# Designing a minibinder against ribosomal protein uS11

This site poses a mixed chemical problem: a binder has to cover exposed hydrophobic side chains on a β-sheet while accommodating the polar groups and lysines around them. The target is small ribosomal subunit protein uS11 from Dictyoglomus turgidum, and the binder has 68 residues, with two helices at the interface.

Target sequence: MAKKKRTRGPKKEKRIVPVGVAHINSTFNNTIVTITDPEGNVLTWGSGGTAGFKGTKKGTPFAAQLAAEMAAKKAISEYGMKKVDVLVKGPGPGRETAIRALQAAGLEISLIKDVTPIPHNGCRPPRRRRV

Starting binder: GEYSEEEVEEREENIRETARQLGEIFREISKDPEIYRKALRQAFAELIAMQPELKDFIEELLEEILNQ

Structure prediction before any mutation:
């Protein structure tokens, strides 16, 4: 008997990940949204640059919305994701809009935690330069 | 031309900033170096797909970040 194990079409070895973690890293220049499983394996990501924004527009709330939307939609469609914990890092203006975009895309948010490192008293205030 | 010299420089700077952020984020999130490298290679392939004319630049960035 010959073994017959040529399968037709592409292999789909994606697993189902119904619960994950959304990492929102937001700066004044860009917001990156990364969605992982609970063990930290990166599944999808999106950024203001991949949403088509350039320069300072990458750091806007609207760019953050699109970054989160891109990442969430892929997680839902590719991994069947239903629910995420959200870990937010950074002072950028897109934090709230990224979170709302995750919900609007269809993810249920179980927890929101700010994990921004606090380098308090570690640095002098910046010189009074505007940029 | 379709792109000015300033626009090309801006695109390269944008990619460099994004690449550094991805490296920092993925390294912090991933505990396993093999998972980190795989995730970063996949993300950079997406960057190349978006801007294929900058493929060599993006590949050089990837090697720099992976060798840190």

All structures and binding outcomes here are computed, not measured. Each variant builds on the best design so far. Swapped residues belong to the binder, and their contact partners to the target.

## T18D+S30A

Thr18, in the first helix, grazes target Asn30, Ile32, Ser47 and Lys58, while loop residue Ser30 brushes Gly40 and Val42. The resulting binder is predicted to be tighter than the start, and both swaps carry forward. Asp18 hydrogen-bonds to target Asn30 and Ser47 and forms a salt bridge with Lys58. That network is the likely benefit, though Ala30, still brushing Gly40, may contribute.

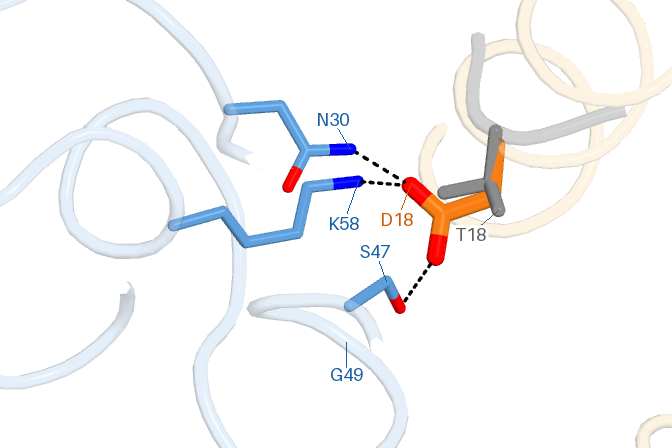
T18D beside target Asn30, Ser47 and Lys58, with the old side chain gray, the new one orange and target residues blue. The close-ups each come from a single predicted structure, whose polar contacts are dashed; the text counts only contacts that most of the models share.

## D18W+I29L+A39N

Asp18 holds its polar network, Ile29 lies against target His23, Thr34, Thr36 and Gly40, and Ala39 meets Val42. Predicted affinity trails the best design so far by a wide margin. Trp18 reaches Trp45 and keeps the Ser47 bond but gives up Asn30 and Lys58, a plausible cost. Leu29 loses Thr36 and Gly40, while Asn39 stays on Val42.

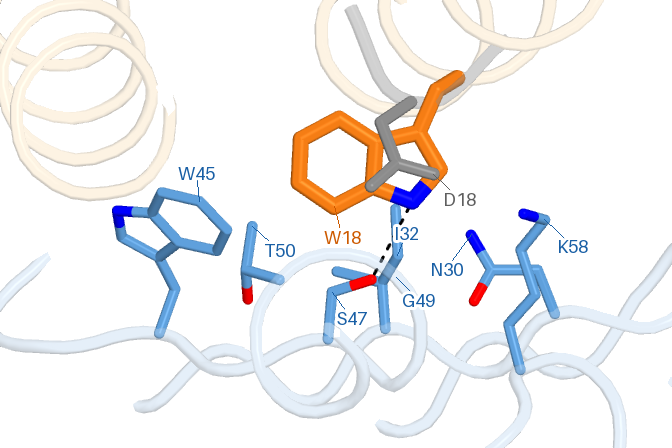
D18W near target Asn30, Trp45, Ser47 and Lys58.

## D18H+I35S

Asp18 is swapped along with second-helix Ile35, which rests on target Asn41. With these installed, the model gives a far inferior binder. His18 keeps only the Ser47 bond, and Ser35 has no stable contact. Histidine probably cannot replace a carboxylate next to lysine.

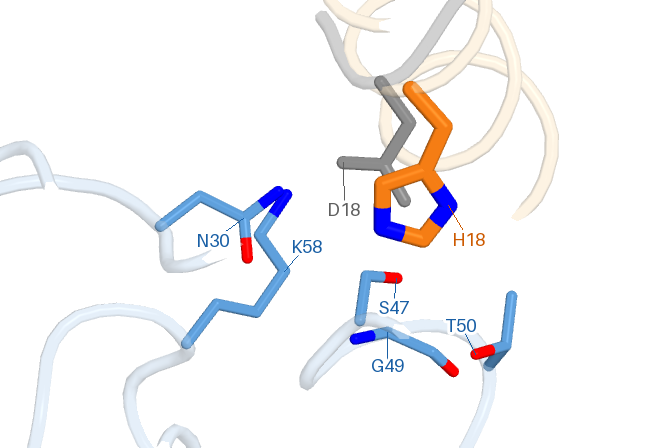
D18H near target Asn30, Ser47 and Lys58.

## I25V+E46Q

Ile25 covers target Asn25 and Ile32, while second-helix Glu46 contacts Trp45 and pairs with Lys74. The predicted effect on binding is detrimental. The shorter Val25 loses Ile32, and the neutral Gln46 keeps Trp45 but loses the salt bridge. Either could be responsible.

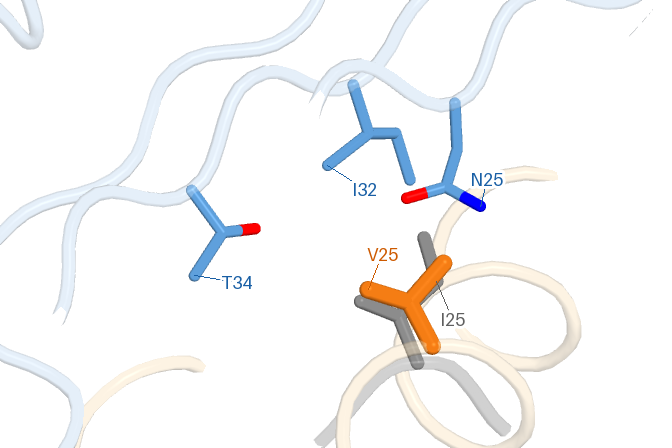
I25V near target Asn25, Ile32 and Thr34.

## N14T+I25W

First-helix Asn14 touches target Lys54 and hydrogen-bonds to Lys58 and the Gly55 backbone; Ile25 sits on Asn25 and Ile32. This binder is predicted to be far looser, with no reliable placement on the target. Tryptophan may be too bulky here, but there are no contacts to confirm it.

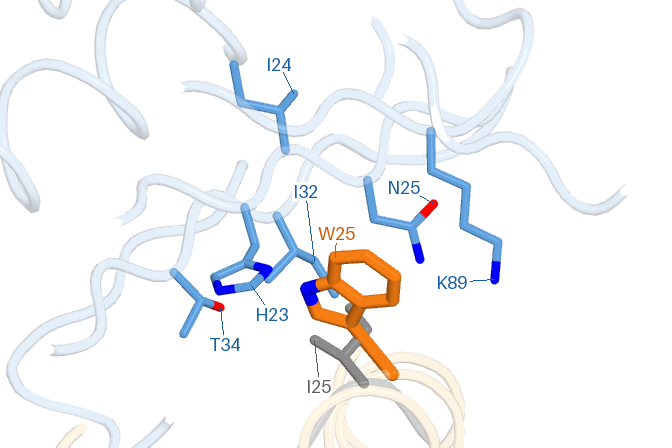
I25W near target His23, Asn25, Ile32 and Lys89.

## A30L+I35L

Ala30 skims target Gly40, and Ile35 leans on Asn41. Computed affinity falls below that of the best design so far. Leu30 sits more firmly on Gly40, but Leu35 hardly reaches Asn41, and binder Ile29 loses Thr34 and Thr36. Extra bulk in the loop may displace its neighbors.

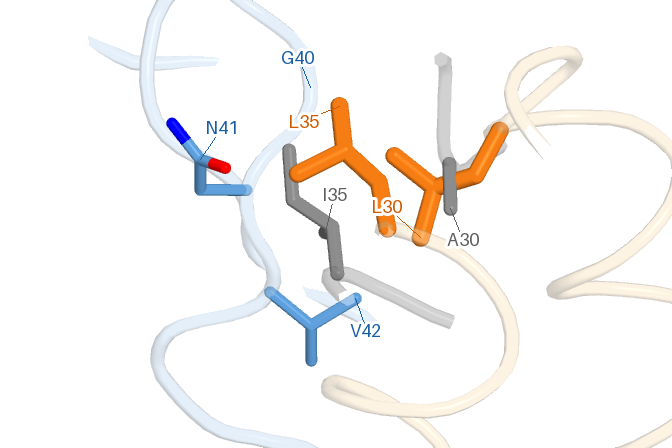
A30L+I35L near target Gly40, Asn41 and Val42.

## N14D+L22Y+A39I

Asn14 engages target Lys54, Gly55 and Lys58, Leu22 spans Ile32 and Trp45, and Ala39 faces Val42. The variant is modelled as a much poorer binder. Asp14 gains a salt bridge to Lys58 and Ile39 keeps Val42, but Tyr22 trades Trp45 for a Ser47 hydrogen bond. Disturbed hydrophobic packing may outweigh the polar gains.

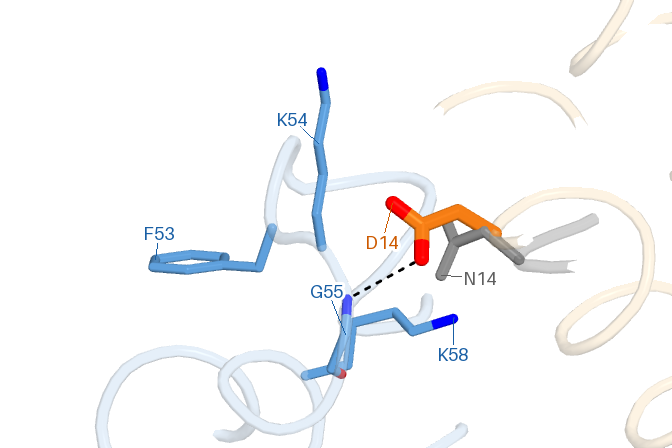
N14D near target Lys54, Gly55 and Lys58.

## I29T+A43E

Ile29 covers target His23, Thr34, Thr36 and Gly40, and second-helix Ala43 sits against Trp45. The effect on predicted binding is severely unfavorable, and no convincing complex forms. Both swaps put polar groups into nonpolar contacts, and burying glutamate against the indole is probably especially costly.

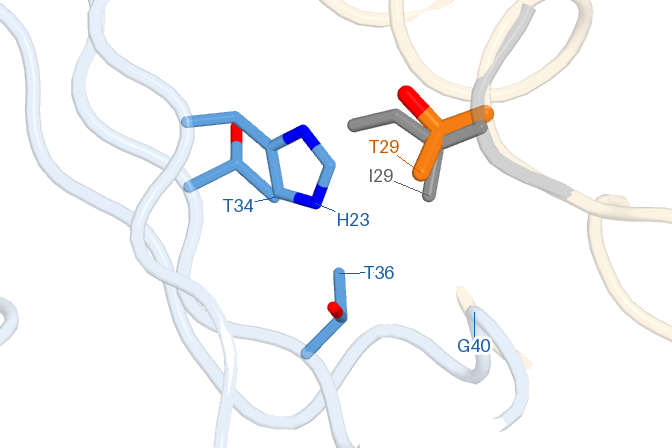
I29T near target His23, Thr34, Thr36 and Gly40.

## N14G+E28F+I35P

Asn14 bonds to target Gly55 and Lys58, Glu28 pairs with Lys89, and Ile35 meets Asn41. A looser binder is predicted. Gly14 and Pro35 make only glancing contacts, and Phe28 finds no lasting partner. The lost salt bridge may matter, as may placing glycine and proline in helices.

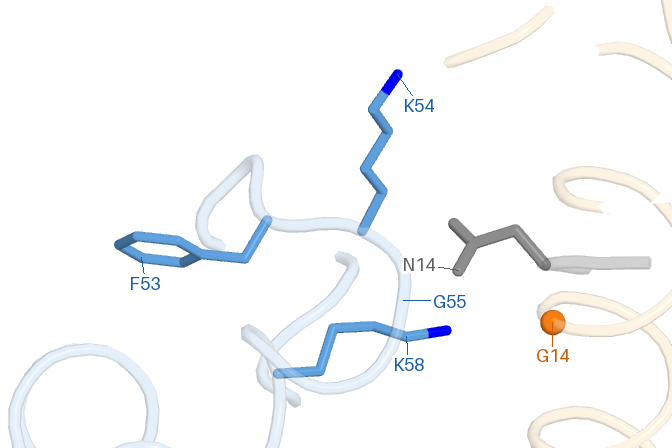
N14G near target Lys54, Gly55 and Lys58.

## Q21M+K31P

First-helix Gln21 hydrogen-bonds to target Asn30 and touches Ile32, while loop residue Lys31 lies against Glu39. Predicted affinity exceeds that of the best design so far, and both swaps are kept. Met21 spreads over target Asn25, Asn30 and Ile32, and Pro31 settles on Gly40. Broader nonpolar coverage, a stiffer loop or both could explain the gain.

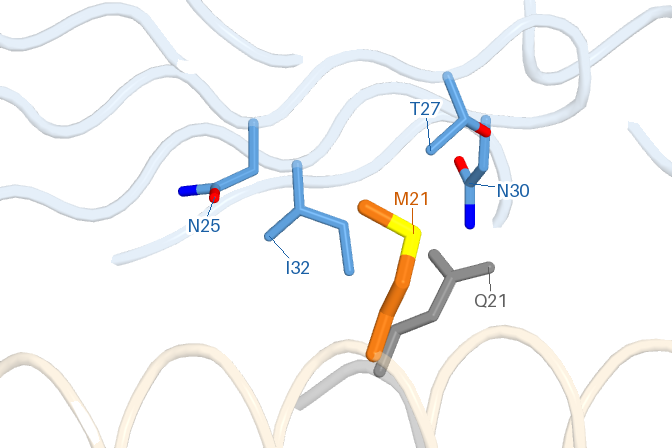
Q21M near target Asn25, Asn30 and Ile32.

## D18E+A43P

Asp18 links target Asn30, Ser47 and Lys58, and Ala43 abuts Trp45. With these swaps, the binder is expected to be far inferior. Glu18 keeps Ser47 and Lys58 but misses Asn30. Pro43 still meets Trp45, yet binder Trp45 contact through Phe26 disappears, as does the bridge from binder Glu17 to Lys58. Proline may distort the helix, so the longer acid cannot be blamed alone.

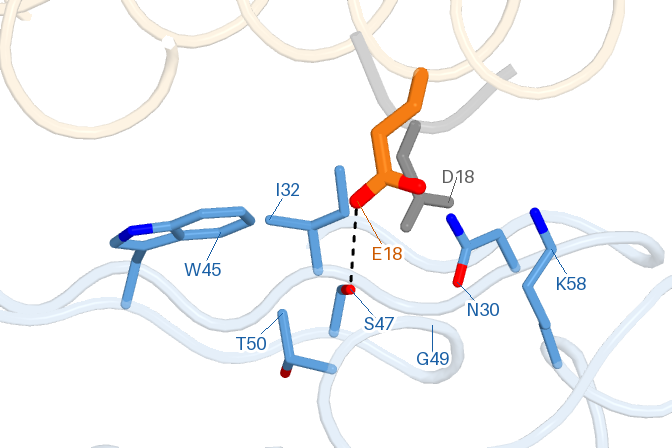
D18E near target Asn30, Ser47 and Lys58.

## R11H+K38R

Neither Arg11 in the first helix nor Lys38 in the second touches the target consistently. The predicted effect is about neutral, and the swaps are not kept. His11 just brushes Lys54 and Arg38 stays clear, consistent with peripheral positions.

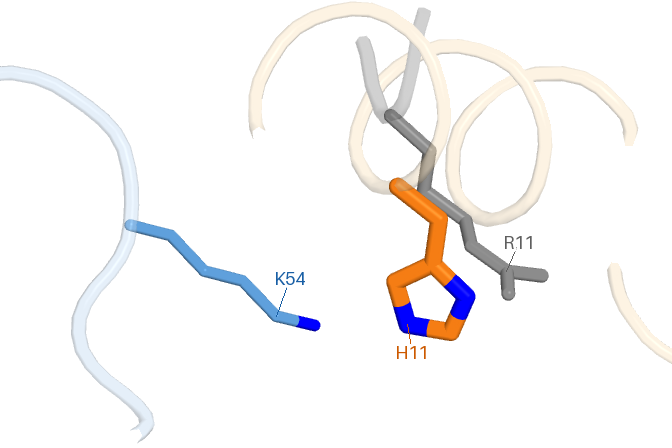
R11H near target Lys54.

## A43E+E46F

Ala43 and Glu46 both contact target Trp45, and Glu46 also pairs with Lys74. The prediction is a far looser binder with no dependable docking position. Both variants carrying Glu43 behave this way, which points to that swap without clearing Phe46.

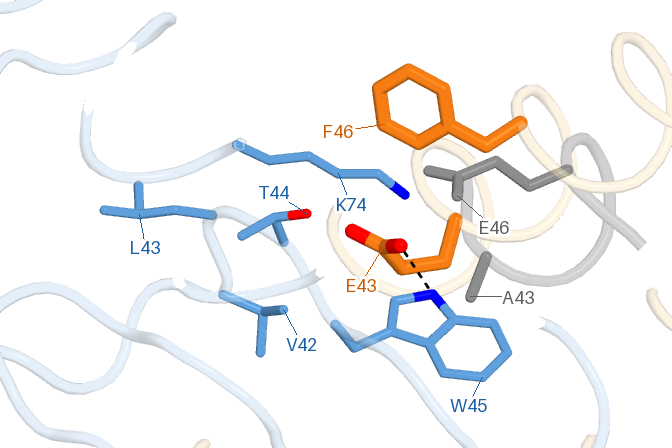
A43E+E46F near target Val42, Trp45 and Lys74.

## E10Q+A43L

First-helix Glu10 grazes target Lys54, and Ala43 lies against Trp45. Modelled affinity drops far below that of the best design so far. Gln10 loses its light contact, while Leu43 still touches Trp45. The contacts hardly explain so large a drop, but position 43 may simply lack room.

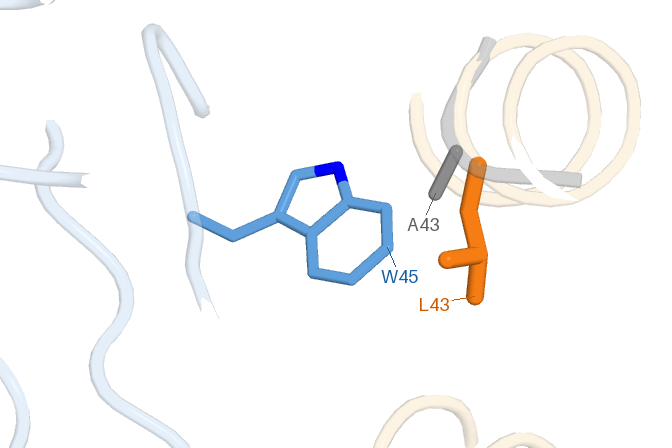
A43L near target Trp45.

## A19G+F26W+I35A

Ala19 has no regular target contact, first-helix Phe26 covers target Thr34, Val42 and Trp45, and Ile35 rests on Asn41. This combination is predicted to be a superior binder and becomes the best design so far. Trp26 keeps all three partners and adds a hydrogen bond to Thr34, the likeliest benefit, though it is not tested alone. Gly19 stays clear, and Ala35 only skims Asn41 as binder Pro31 picks up that contact.

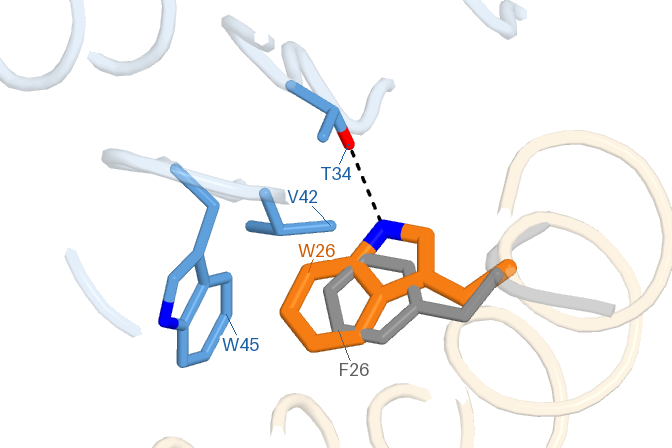
F26W near target Thr34, Val42 and Trp45.

## M21W+I25E

Met21 and Ile25 share target Asn25 and Ile32, with Met21 also reaching Asn30. The computed effect on binding is unfavorable. Trp21 adds target Thr27 and Thr31, and Glu25 bonds to Asn25 and Lys89 but leaves Ile32. The new contacts may not repay the cost of desolvating a charge and uncovering that hydrophobic side chain.

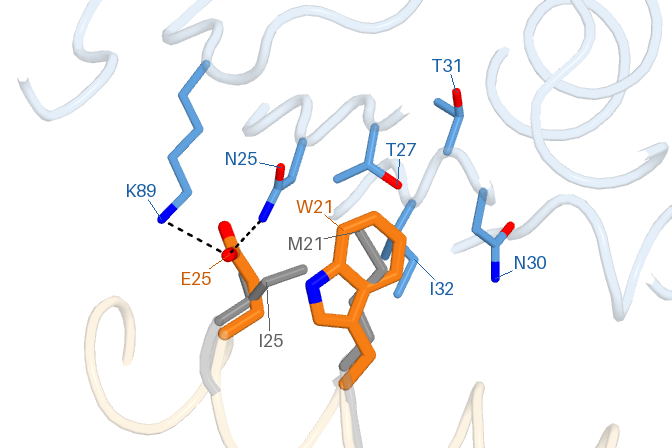
M21W+I25E near target Asn25, Thr27, Ile32 and Lys89.

## I29T+E46D

At this stage Ile29 touches target His23 and Gly40, and Glu46 hydrogen-bonds to Trp45. The resulting binder is predicted to be looser. Thr29 keeps only His23 and Asp46 loses the bond, suggesting that both are too short. The complex still forms with Thr29, adding to the suspicion on Glu43 earlier.

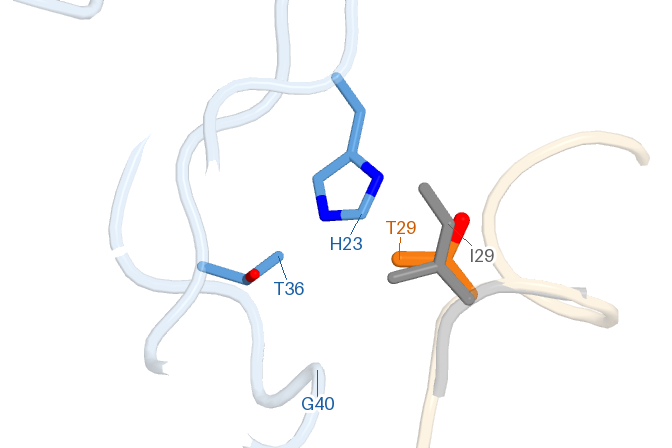
I29T near target His23, Thr36 and Gly40.

## N14I+A49E

Asn14 now bonds to target Lys58 and the Phe53 backbone and touches Lys54; second-helix Ala49 has no stable partner. Predicted affinity roughly equals that of the best design so far, which stays unchanged. Ile14 nestles against Gly49, Lys54 and Lys58, Glu49 stays clear, and binder Asp18 loses its salt bridge. Nonpolar packing apparently offsets the lost polar contacts.

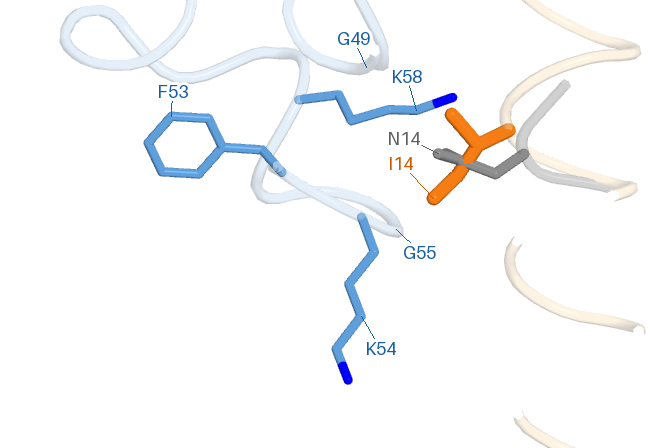
N14I near target Gly49, Lys54 and Lys58.

## E17Q+I25L+E46A

First-helix Glu17 pairs with target Lys58, Ile25 covers Asn25 and Ile32, and Glu46 bonds to Trp45. With these swaps, the model gives a far inferior binder that shifts on the target. Gln17 keeps a hydrogen bond to Lys58, but neither it nor binder Asp18 forms a salt bridge there. Leu25 and Ala46 make only faint contacts, so several losses probably add up.

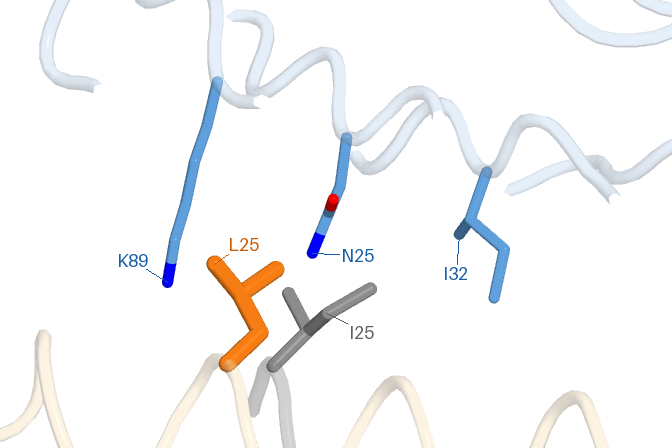
I25L near target Asn25, Ile32 and Lys89.

## The resulting design

The best design overall carries T18D+A19G+Q21M+F26W+S30A+K31P+I35A. It is predicted to bind far better than the start, with a confidently modelled interface.

Final sequence: GEYSEEEVEEREENIREDGRMLGEIWREIAPDPEAYRKALRQAFAELIAMQPELKDFIEELLEEILNQ

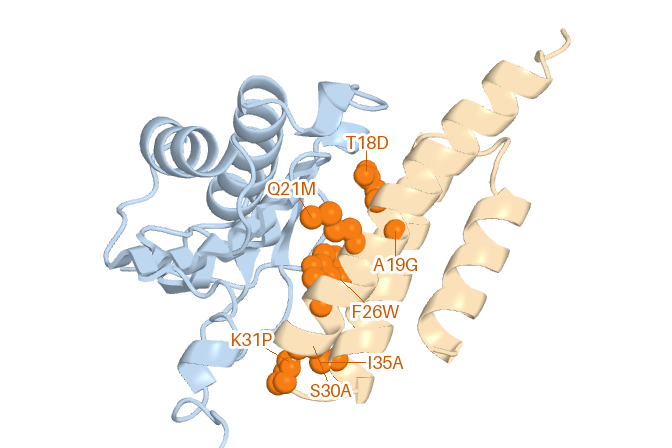
The final complex, with the target pale blue, the binder pale orange and side chains that differ from the start as orange spheres.

## What this target wants

Because swaps come in groups, these preferences are inferences. The predictions favor a hydrophobic center: binder Met21, Leu22 and Ile25 over target Ile32, and binder Trp26 across target Val42 and Trp45, with a hydrogen bond to Thr34. Binder Ala43 and Leu47 complete the cover on Trp45, while Ile29 and Pro31 meet the target's Gly40 loop.

Around that center, they favor acids. Binder Asp18 fits target Asn30, Ser47 and Lys58 together, while binder Glu17 reaches Lys58, Glu28 reaches Lys89 and Glu46 bonds to Trp45. Binder position 14 appears to accept asparagine or isoleucine, and positions 11, 38 and 49 tolerate the swaps tried.

The predictions argue against bulk, charge or proline at binder position 43, replacing Asp18 or Ile25, and shortening Ile29 or Glu46.